User: The target is a bacterial four helix bundle protein.

Target sequence: MSIFGQNIQDKCMHFAVRIVNLCHFLTEEKHEFNISNQVFRSGTSIGANIAEAQCAISKKDFINKVYIALKENNETIYWLELLYKTHYIVKKQYDSIYTDADELRRLLVSITKTARKNEENNCSIAENK

Starting minibinder: SFLREILEEVLEEFIEEFKKIDFESLDEEEKEEVRKDLRIVLDGMDEEEFQEFMDSIEGRSKEFQQLAYQLFEEAKEAREKLQQ

Folding the sequences together gives this model.
């Protein structure tokens, strides 16, 4: 197995840890509990859905799990931007966490595109027979 | 697993794009998108894989080759910090 495959799970875990730490900062230093609760759920759910995708029964199930992770990723980015625009985090904090979130998002988009393309190729092969 | 197979194909698709890239013709926004994609691919490489990649892009601009080297070193340093 290439190091690339294990890397996404490690990236998801590392990001989840960063989100937990961000939420500790928000609750303990900034006394912000509303957005913190939302970003905690969405940010940690990305990796949880990828872990479930590892055990997918079908390609359709796999794609669905990755889509859920992608939706959670986009929601997390929304909450991070909100935290920045309401001054709960500074630009340096935002940029650093956003970079990690966007990296995951790009990877999840690529995964769904390639998985859908593989299904289209299978259909094209069958039609040409 | 499906994830493993798809990720290998994703990696191959990125590398094929990088082998034929005309990086200097891109505007700054396009270059930033390439940097993000290249970082993803390089983050998972060991030294042998990276050397094979650098050989495969030998025909690309010096700017692009220097970027690849920089991002690989950054990924190595980041990985070492996570293990501490």

Advisor: Every structure here is a model, and every verdict on binding is a prediction drawn from it, not a measurement.

User: The first candidate makes two substitutions in the binder, R4Y and M45R. R4, in helix 1, rests against target M1, and M45, in a loop, grazes target I3. In which direction do they push predicted binding?

Advisor: Nowhere; it stays about level, so the starting design remains the running best. Y4 lies against target G5 and hydrogen-bonds to target Q9, while R45 finds no lasting partner. The new contacts may simply offset the old.

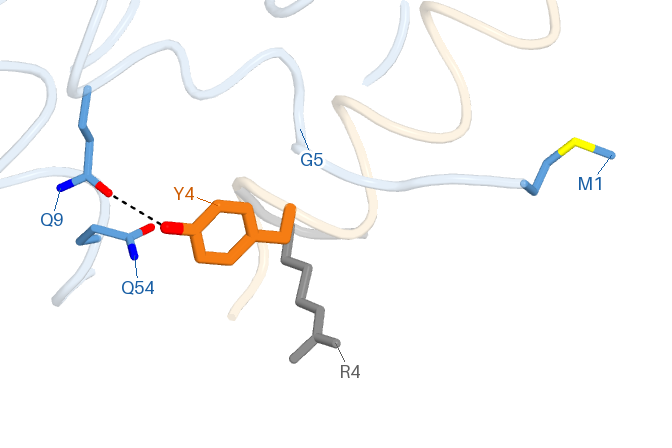
R4Y near target M1, G5, Q9 and Q54, with the old side chain gray, the new one orange and target residues blue. In every panel, a dashed line is a polar contact in that particular model; the text goes by what most predictions agree on, which may be fewer bonds.

User: Next are L11A and F14M, both in helix 1. L11 touches target F4, and F14 touches target S110. Does the model favour or disfavour the pair?

Advisor: Neither, it seems, and they are not kept. A11 still reaches target F4, while M14 has no consistent contact. Neither large side chain appears essential.

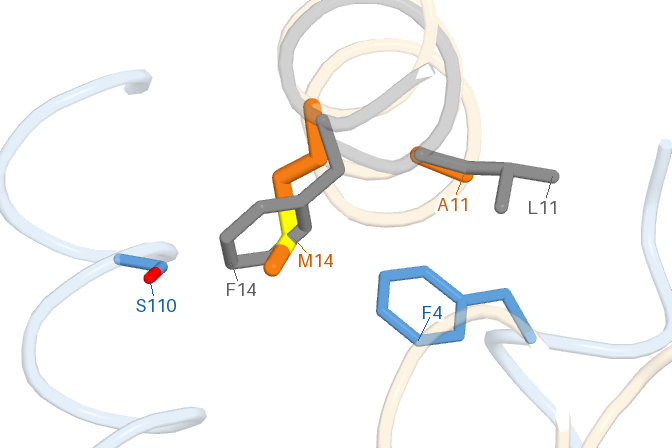
L11A and F14M with target F4 and S110.

User: E9, in helix 1, leans on target T114 and hydrogen-bonds to target N118. E49, in helix 3, brushes target I3. What is the expected binding outcome of E9Q with E49L?

Advisor: Probably improved binding, and this becomes the running best. Q9 preserves the glutamate's contacts, and L49 only skims target M1. Shedding negative charge may help, but the contacts do not explain the gain or show which substitution supplies it.

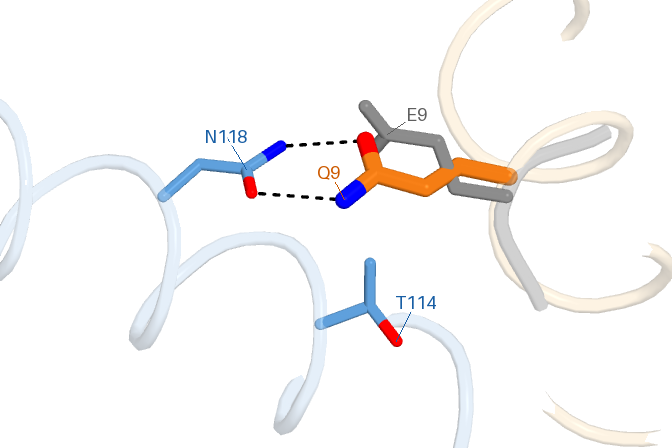
E9Q with target T114 and N118.

User: V10, in helix 1, nestles against target S110, I111 and T114. Is the V10F variant predicted to bind worse than the running best?

Advisor: Yes, far worse. F10 reaches target F4 and retains S110 and T114, but loses I111. Binder I6 also leaves target I111, and binder E13 loses its hydrogen bond to target T114. The ring is probably too large for this spot and displaces the helix.

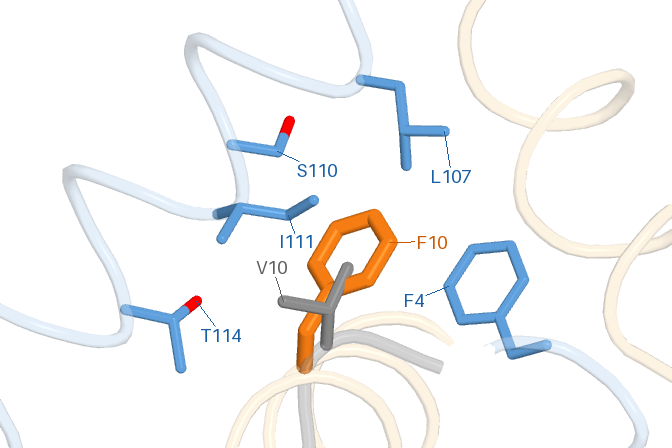
V10F among target F4, L107, S110, I111 and T114.

User: L7, in helix 1, contacts target F4 and I111. K36, in helix 2, forms a salt bridge with target D102 and lies against the like-charged target R106. Which way do L7Y and K36D push predicted binding?

Advisor: Sharply downward. The model cannot place this binder reliably, so there are no new contacts to read. A bulky, polar-tipped tyrosine may fit the hydrophobic site poorly, and aspartate could repel target D102, but the two effects cannot be separated.

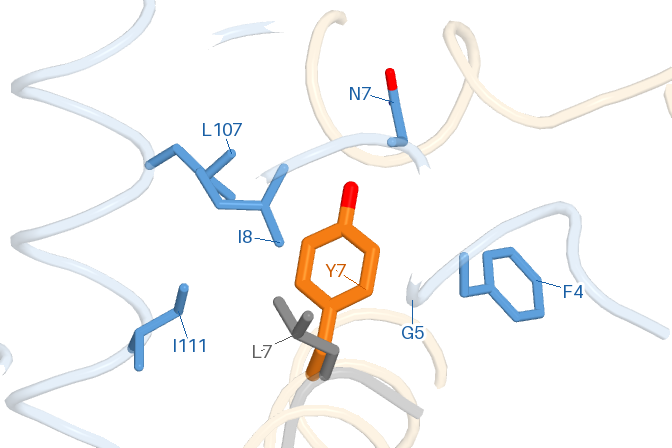
L7Y with target F4, G5, I8, L107 and I111.

User: V41, in helix 2, has only a glancing contact with target F4, as does the loop residue D46 with target M1. Do the predictions favour V41Q with D46M?

Advisor: They disfavour it. Q41 grazes target S110 and M46 settles against target I3, but binder Q9 loses target T114, F14 loses S110, and K36 loses its salt bridge to D102. The pair may shift the binder enough to loosen contacts elsewhere.

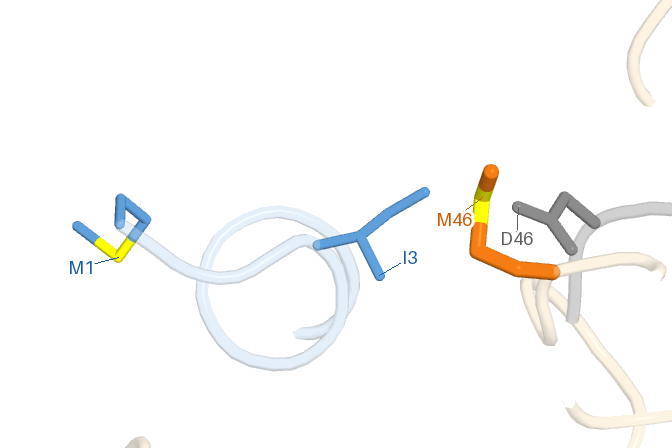
D46M with target M1 and I3.

User: I40, in helix 2, sits against target E103, R106 and L107. A78, in helix 4, has no regular partner on the target. What is the expected outcome of I40V with A78R?

Advisor: Probably improved binding, and both are carried forward. V40 touches the same residues, R78 makes no lasting contact, and binder K36 gives up its salt bridge to target D102. Valine may fit more comfortably, or the added positive charge may help at a distance; the contacts leave it open.

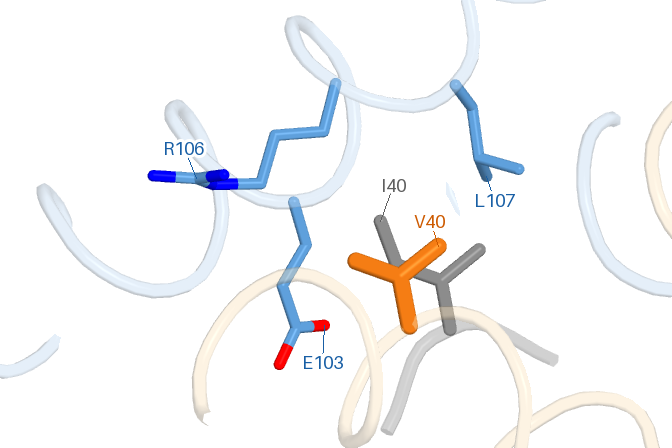
I40V against target E103, R106 and L107.

User: Now V10A with K36R. V10 meets target S110, I111 and T114, and K36 lies beside target R106. Is this candidate predicted to be worse than the running best?

Advisor: Yes, it is worse. A10 reaches only target S110, while R36 sits by target R106 much as lysine did. Alanine plausibly underfills the space that phenylalanine overfilled, although K36R may contribute.

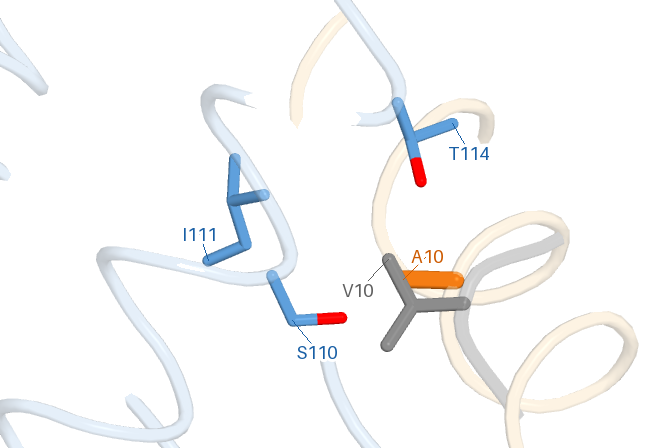
V10A with target S110, I111 and T114.

User: L11 touches target F4, and E33, in helix 2, forms a salt bridge with target R106. Where do L11P and E33D send predicted binding?

Advisor: Far downward. D33 keeps the salt bridge, but P11 merely brushes target S2. Along helix 1, I6 loses target I111, and Q9 and E13 lose their hold on target T114. Since alanine was tolerated at 11, the likely trouble is proline distorting the helix, though the shorter acid at 33 is not ruled out.

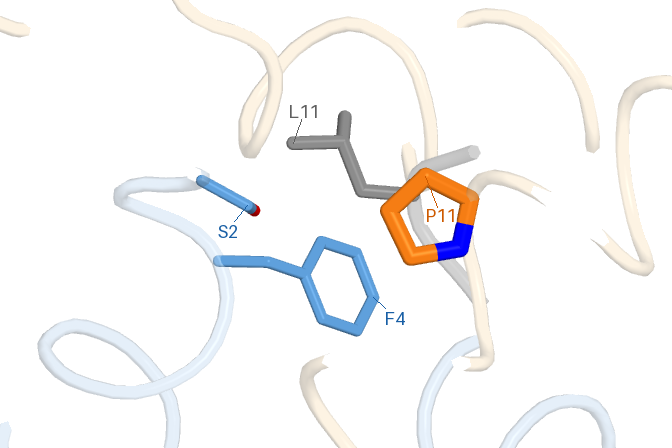
L11P near target S2 and F4.

User: Q9 touches target T114 and hydrogen-bonds to target N118, while its neighbour V10 sits against target S110, I111 and T114. Does Q9N with V10L favour or disfavour binding in the model?

Advisor: It strongly disfavours it. N9 hardly reaches its partners, and L10 touches target F4 and S110 but neither I111 nor T114. Binder E13 also loses its salt bridge to target K117. Asparagine is probably too short and leucine a poor match for valine's niche, and either could be responsible.

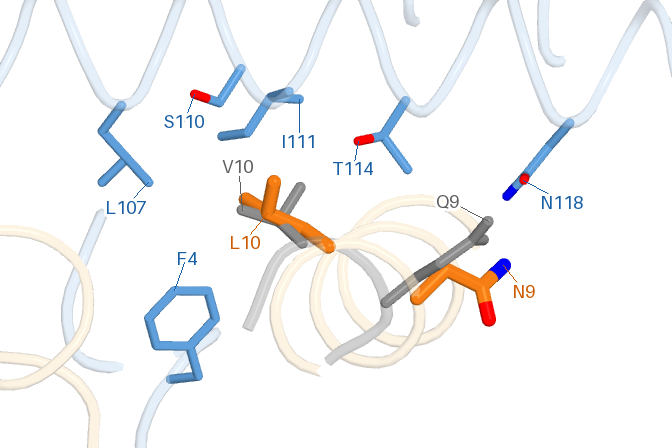
V10L and Q9N with target F4, S110, I111, T114 and N118.

User: L7 currently touches target F4, G5 and I111, and K36 adjoins target R106. What binding outcome is expected from L7F with K36R?

Advisor: Probably diminished binding. F7 trades leucine's partners for target Q6 and L107. R36 gains a salt bridge to target D102, but binder V40 loses target R106. Together with the tyrosine candidate, this suggests that rings fit poorly at 7, although both candidates also change position 36.

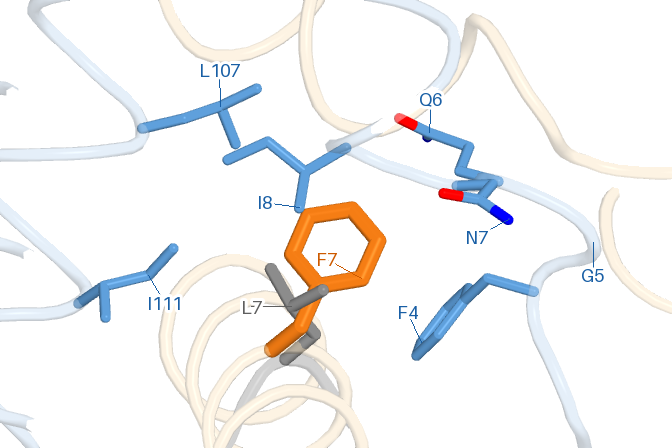
L7F among target F4, G5, Q6, L107 and I111.

User: F2, at the start of helix 1, lies across target A56, S58, K59 and F62. Is the F2Y variant a worse predicted binder than the running best?

Advisor: No, it is better, and it becomes the running best. Y2 keeps target K59 and F62, loses A56 and S58, and shows no new hydrogen bond. A hydroxyl may suit this partly polar edge, but the contacts do not account for the improvement.

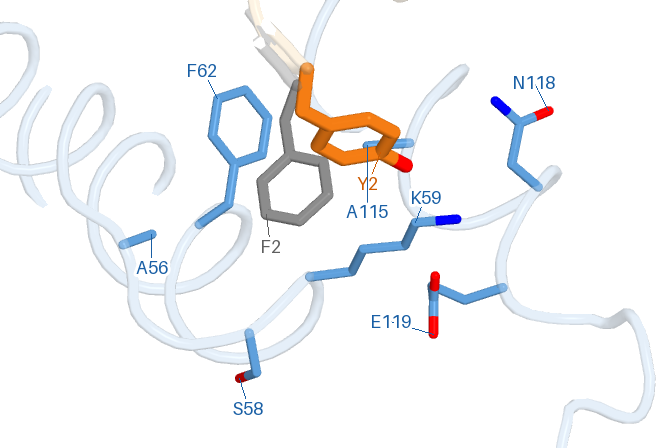
F2Y with target A56, S58, K59 and F62.

User: E33 is salt-bridged to target R106. In which direction does E33K push predicted binding?

Advisor: Steeply downward. The salt bridge disappears, and K33 has only faint contact with target R106. With nothing else substituted, the likely cause is replacing an attraction to that arginine with a repulsion.

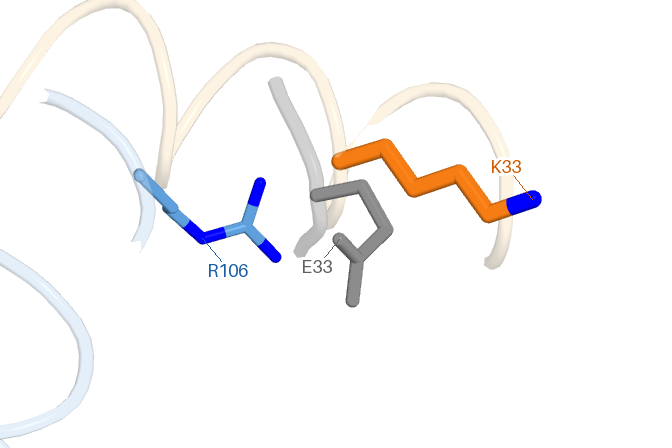
E33K beside target R106.

User: L3, in helix 1, rests against target Q54 and F62. Does the model favour or disfavour L3V?

Advisor: It disfavours it. V3 has the same partners, so the contacts alone do not explain the decline. The shorter valine may fill the space less well, and its branching near the backbone is less suited to a helix.

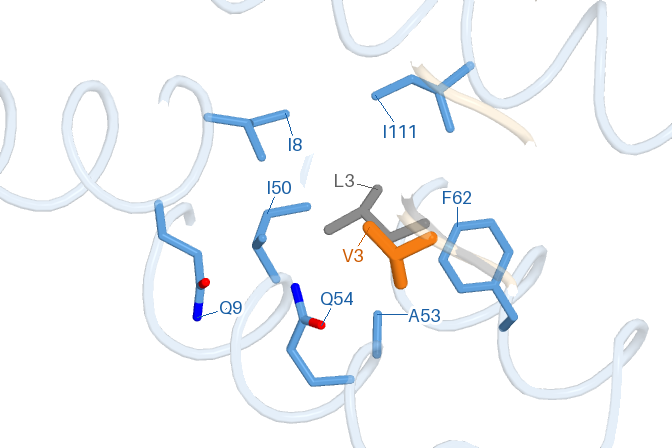
L3V among target I8, I50, Q54, F62 and I111.

User: Y2 contacts target K59 and F62. E13, in helix 1, hydrogen-bonds to target T114 and forms a salt bridge with target K117. What is the expected outcome of Y2H with E13D?

Advisor: Probably much diminished binding. H2 keeps target F62 but loses K59, while D13 retains glutamate's interactions. The smaller, more polar ring may cover this patch poorly, or aspartate may strain to reach its partners. The visible changes are modest for so large a drop.

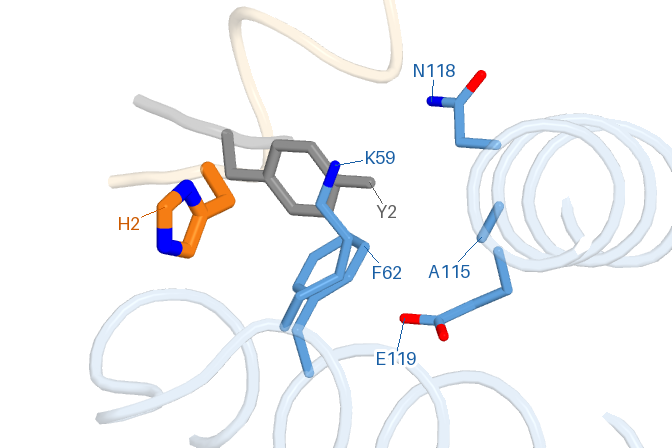
Y2H with target K59 and F62.

User: Back to L3, against target Q54 and F62. Is L3Y predicted to bind worse than the running best?

Advisor: No, it is about equivalent, and leucine stays. Y3 keeps both partners and hydrogen-bonds to the backbone of target G5, but binder L7 loses target F4 and V40 loses target R106. Position 3 seems to tolerate a larger side chain better than a smaller one.

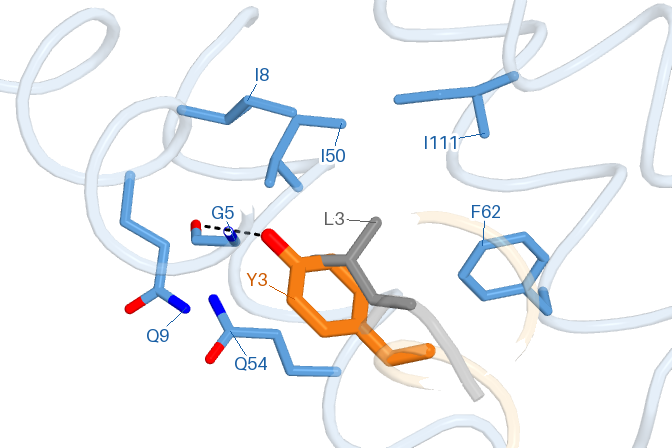
L3Y with target G5, Q54 and F62.

User: I6, in helix 1, touches target I111, T114 and A115. D43, in helix 2, has a backbone hydrogen bond with target N7 and a salt bridge with target K11, and sits near the like-charged target E103. Which way do I6L and D43Y move predicted binding?

Advisor: Downward. L6 keeps its partners and adds target F62. Y43 keeps the backbone bond and lies against target N7 and K11, but cannot form the salt bridge. Binder R78 now pairs with target E103, while coming close to the positive K11. The lost bridge at 43 is a plausible cost, though leucine's different shape could also matter.

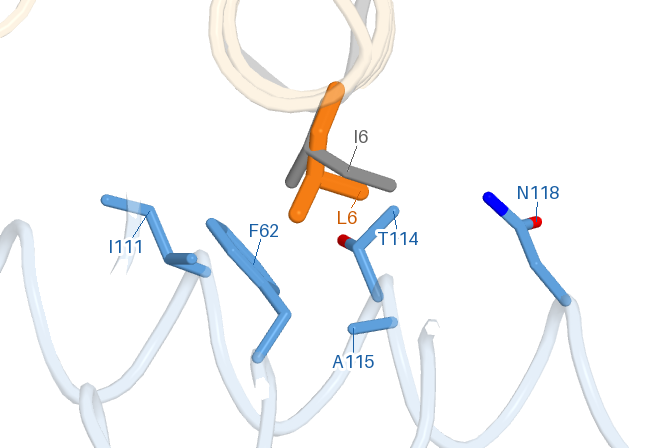
I6L among target F62, I111, T114 and A115.

User: G44, at the end of helix 2, brushes target S2, I3 and F4, and D46, in the following loop, grazes target M1. Do the predictions favour or disfavour G44L with D46N?

Advisor: They favour it, giving a new running best. L44 reaches target L107 and forms a backbone-to-backbone hydrogen bond with target G5. N46 lies against target I3 and hydrogen-bonds to the backbone of both S2 and I3. Binder E8 and L11 also gain contact with target I3, although D43 loses its bond to target N7. The pair appears to secure the target's N-terminal loop, and neither substitution can be credited alone.

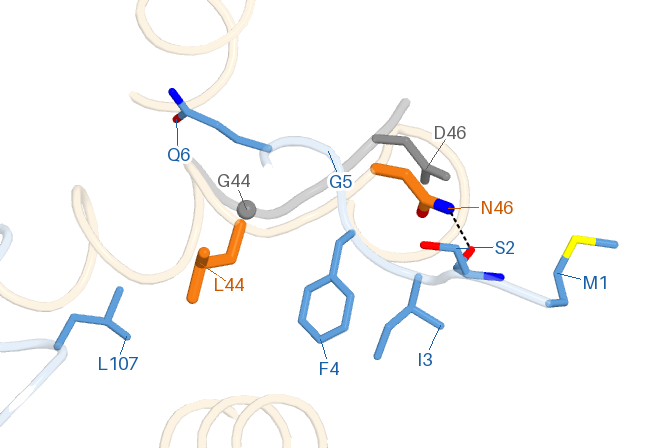
G44L and D46N with target S2, I3, F4, G5 and L107.

User: L7 now touches target F4, I8 and I111, and L11 touches target I3 and F4. What is the expected outcome of L7M with L11V?

Advisor: Probably unchanged binding, so both leucines stay. M7 keeps target F4 and I111 and exchanges I8 for L107, while V11 only skims target F4. Flexible methionine seems to adapt where the rings did not, and position 11 again tolerates a smaller residue.

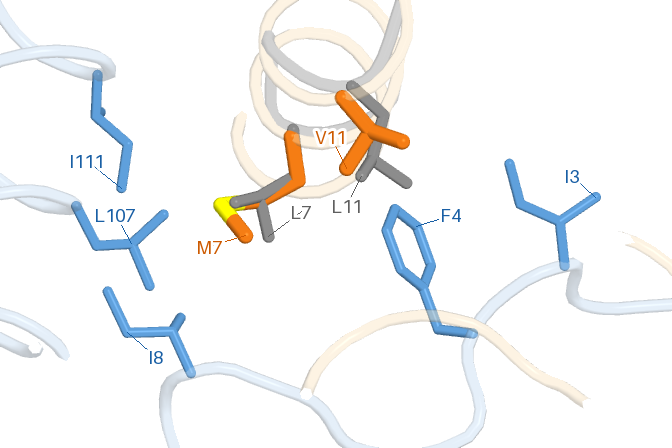
L7M and L11V with target I3, F4, I8, L107 and I111.

User: Which design is best overall?

Advisor: The one carrying F2Y, E9Q, I40V, G44L, D46N, E49L and A78R. It is predicted to bind far better than the start, with a confidently modelled interface.

Final sequence: SYLREILEQVLEEFIEEFKKIDFESLDEEEKEEVRKDLRVVLDLMNEELFQEFMDSIEGRSKEFQQLAYQLFEEAKERREKLQQ

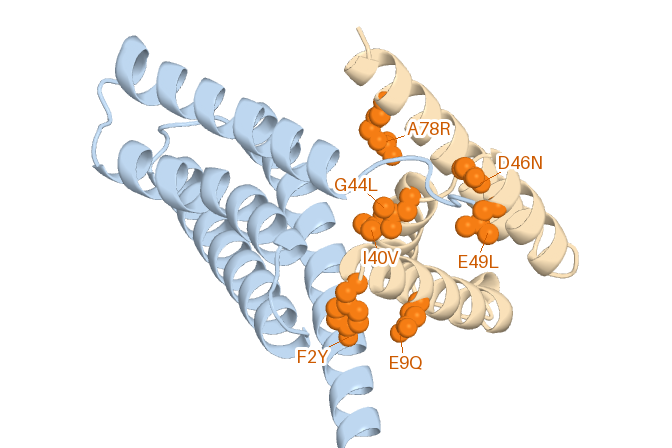
The final complex, with the target pale blue, the binder pale orange and the side chains that differ from the start as orange spheres.

User: What does this target want from a binder?

Advisor: The predictions favour an unbroken helix 1 with closely fitted hydrophobic side chains facing target F4, F62, I111 and T114. That means tyrosine at binder position 2, leucine or tyrosine at 3, isoleucine at 6, leucine or methionine at 7, and valine at 10, where size looks especially constrained. Positions 11 and 14 are more forgiving. Alongside them, the longer polar residues Q9 and E13 reach target N118, T114 and K117.

On helix 2, they favour an acid at 33 facing target R106, which binder D37 also engages, valine at 40, and probably aspartate at 43 for target K11. Leucine at 44 with asparagine at 46 adds a hydrophobic contact and backbone hydrogen bonds to the target's N-terminal loop.

The clearest things to avoid are a ring at 10, lysine at 33 and valine at 3, each predicted to weaken binding on its own. Rings at 7, proline at 11, alanine or leucine at 10, histidine at 2 and shortened side chains at 9 or 13 also look unfavourable, though that evidence comes from paired substitutions.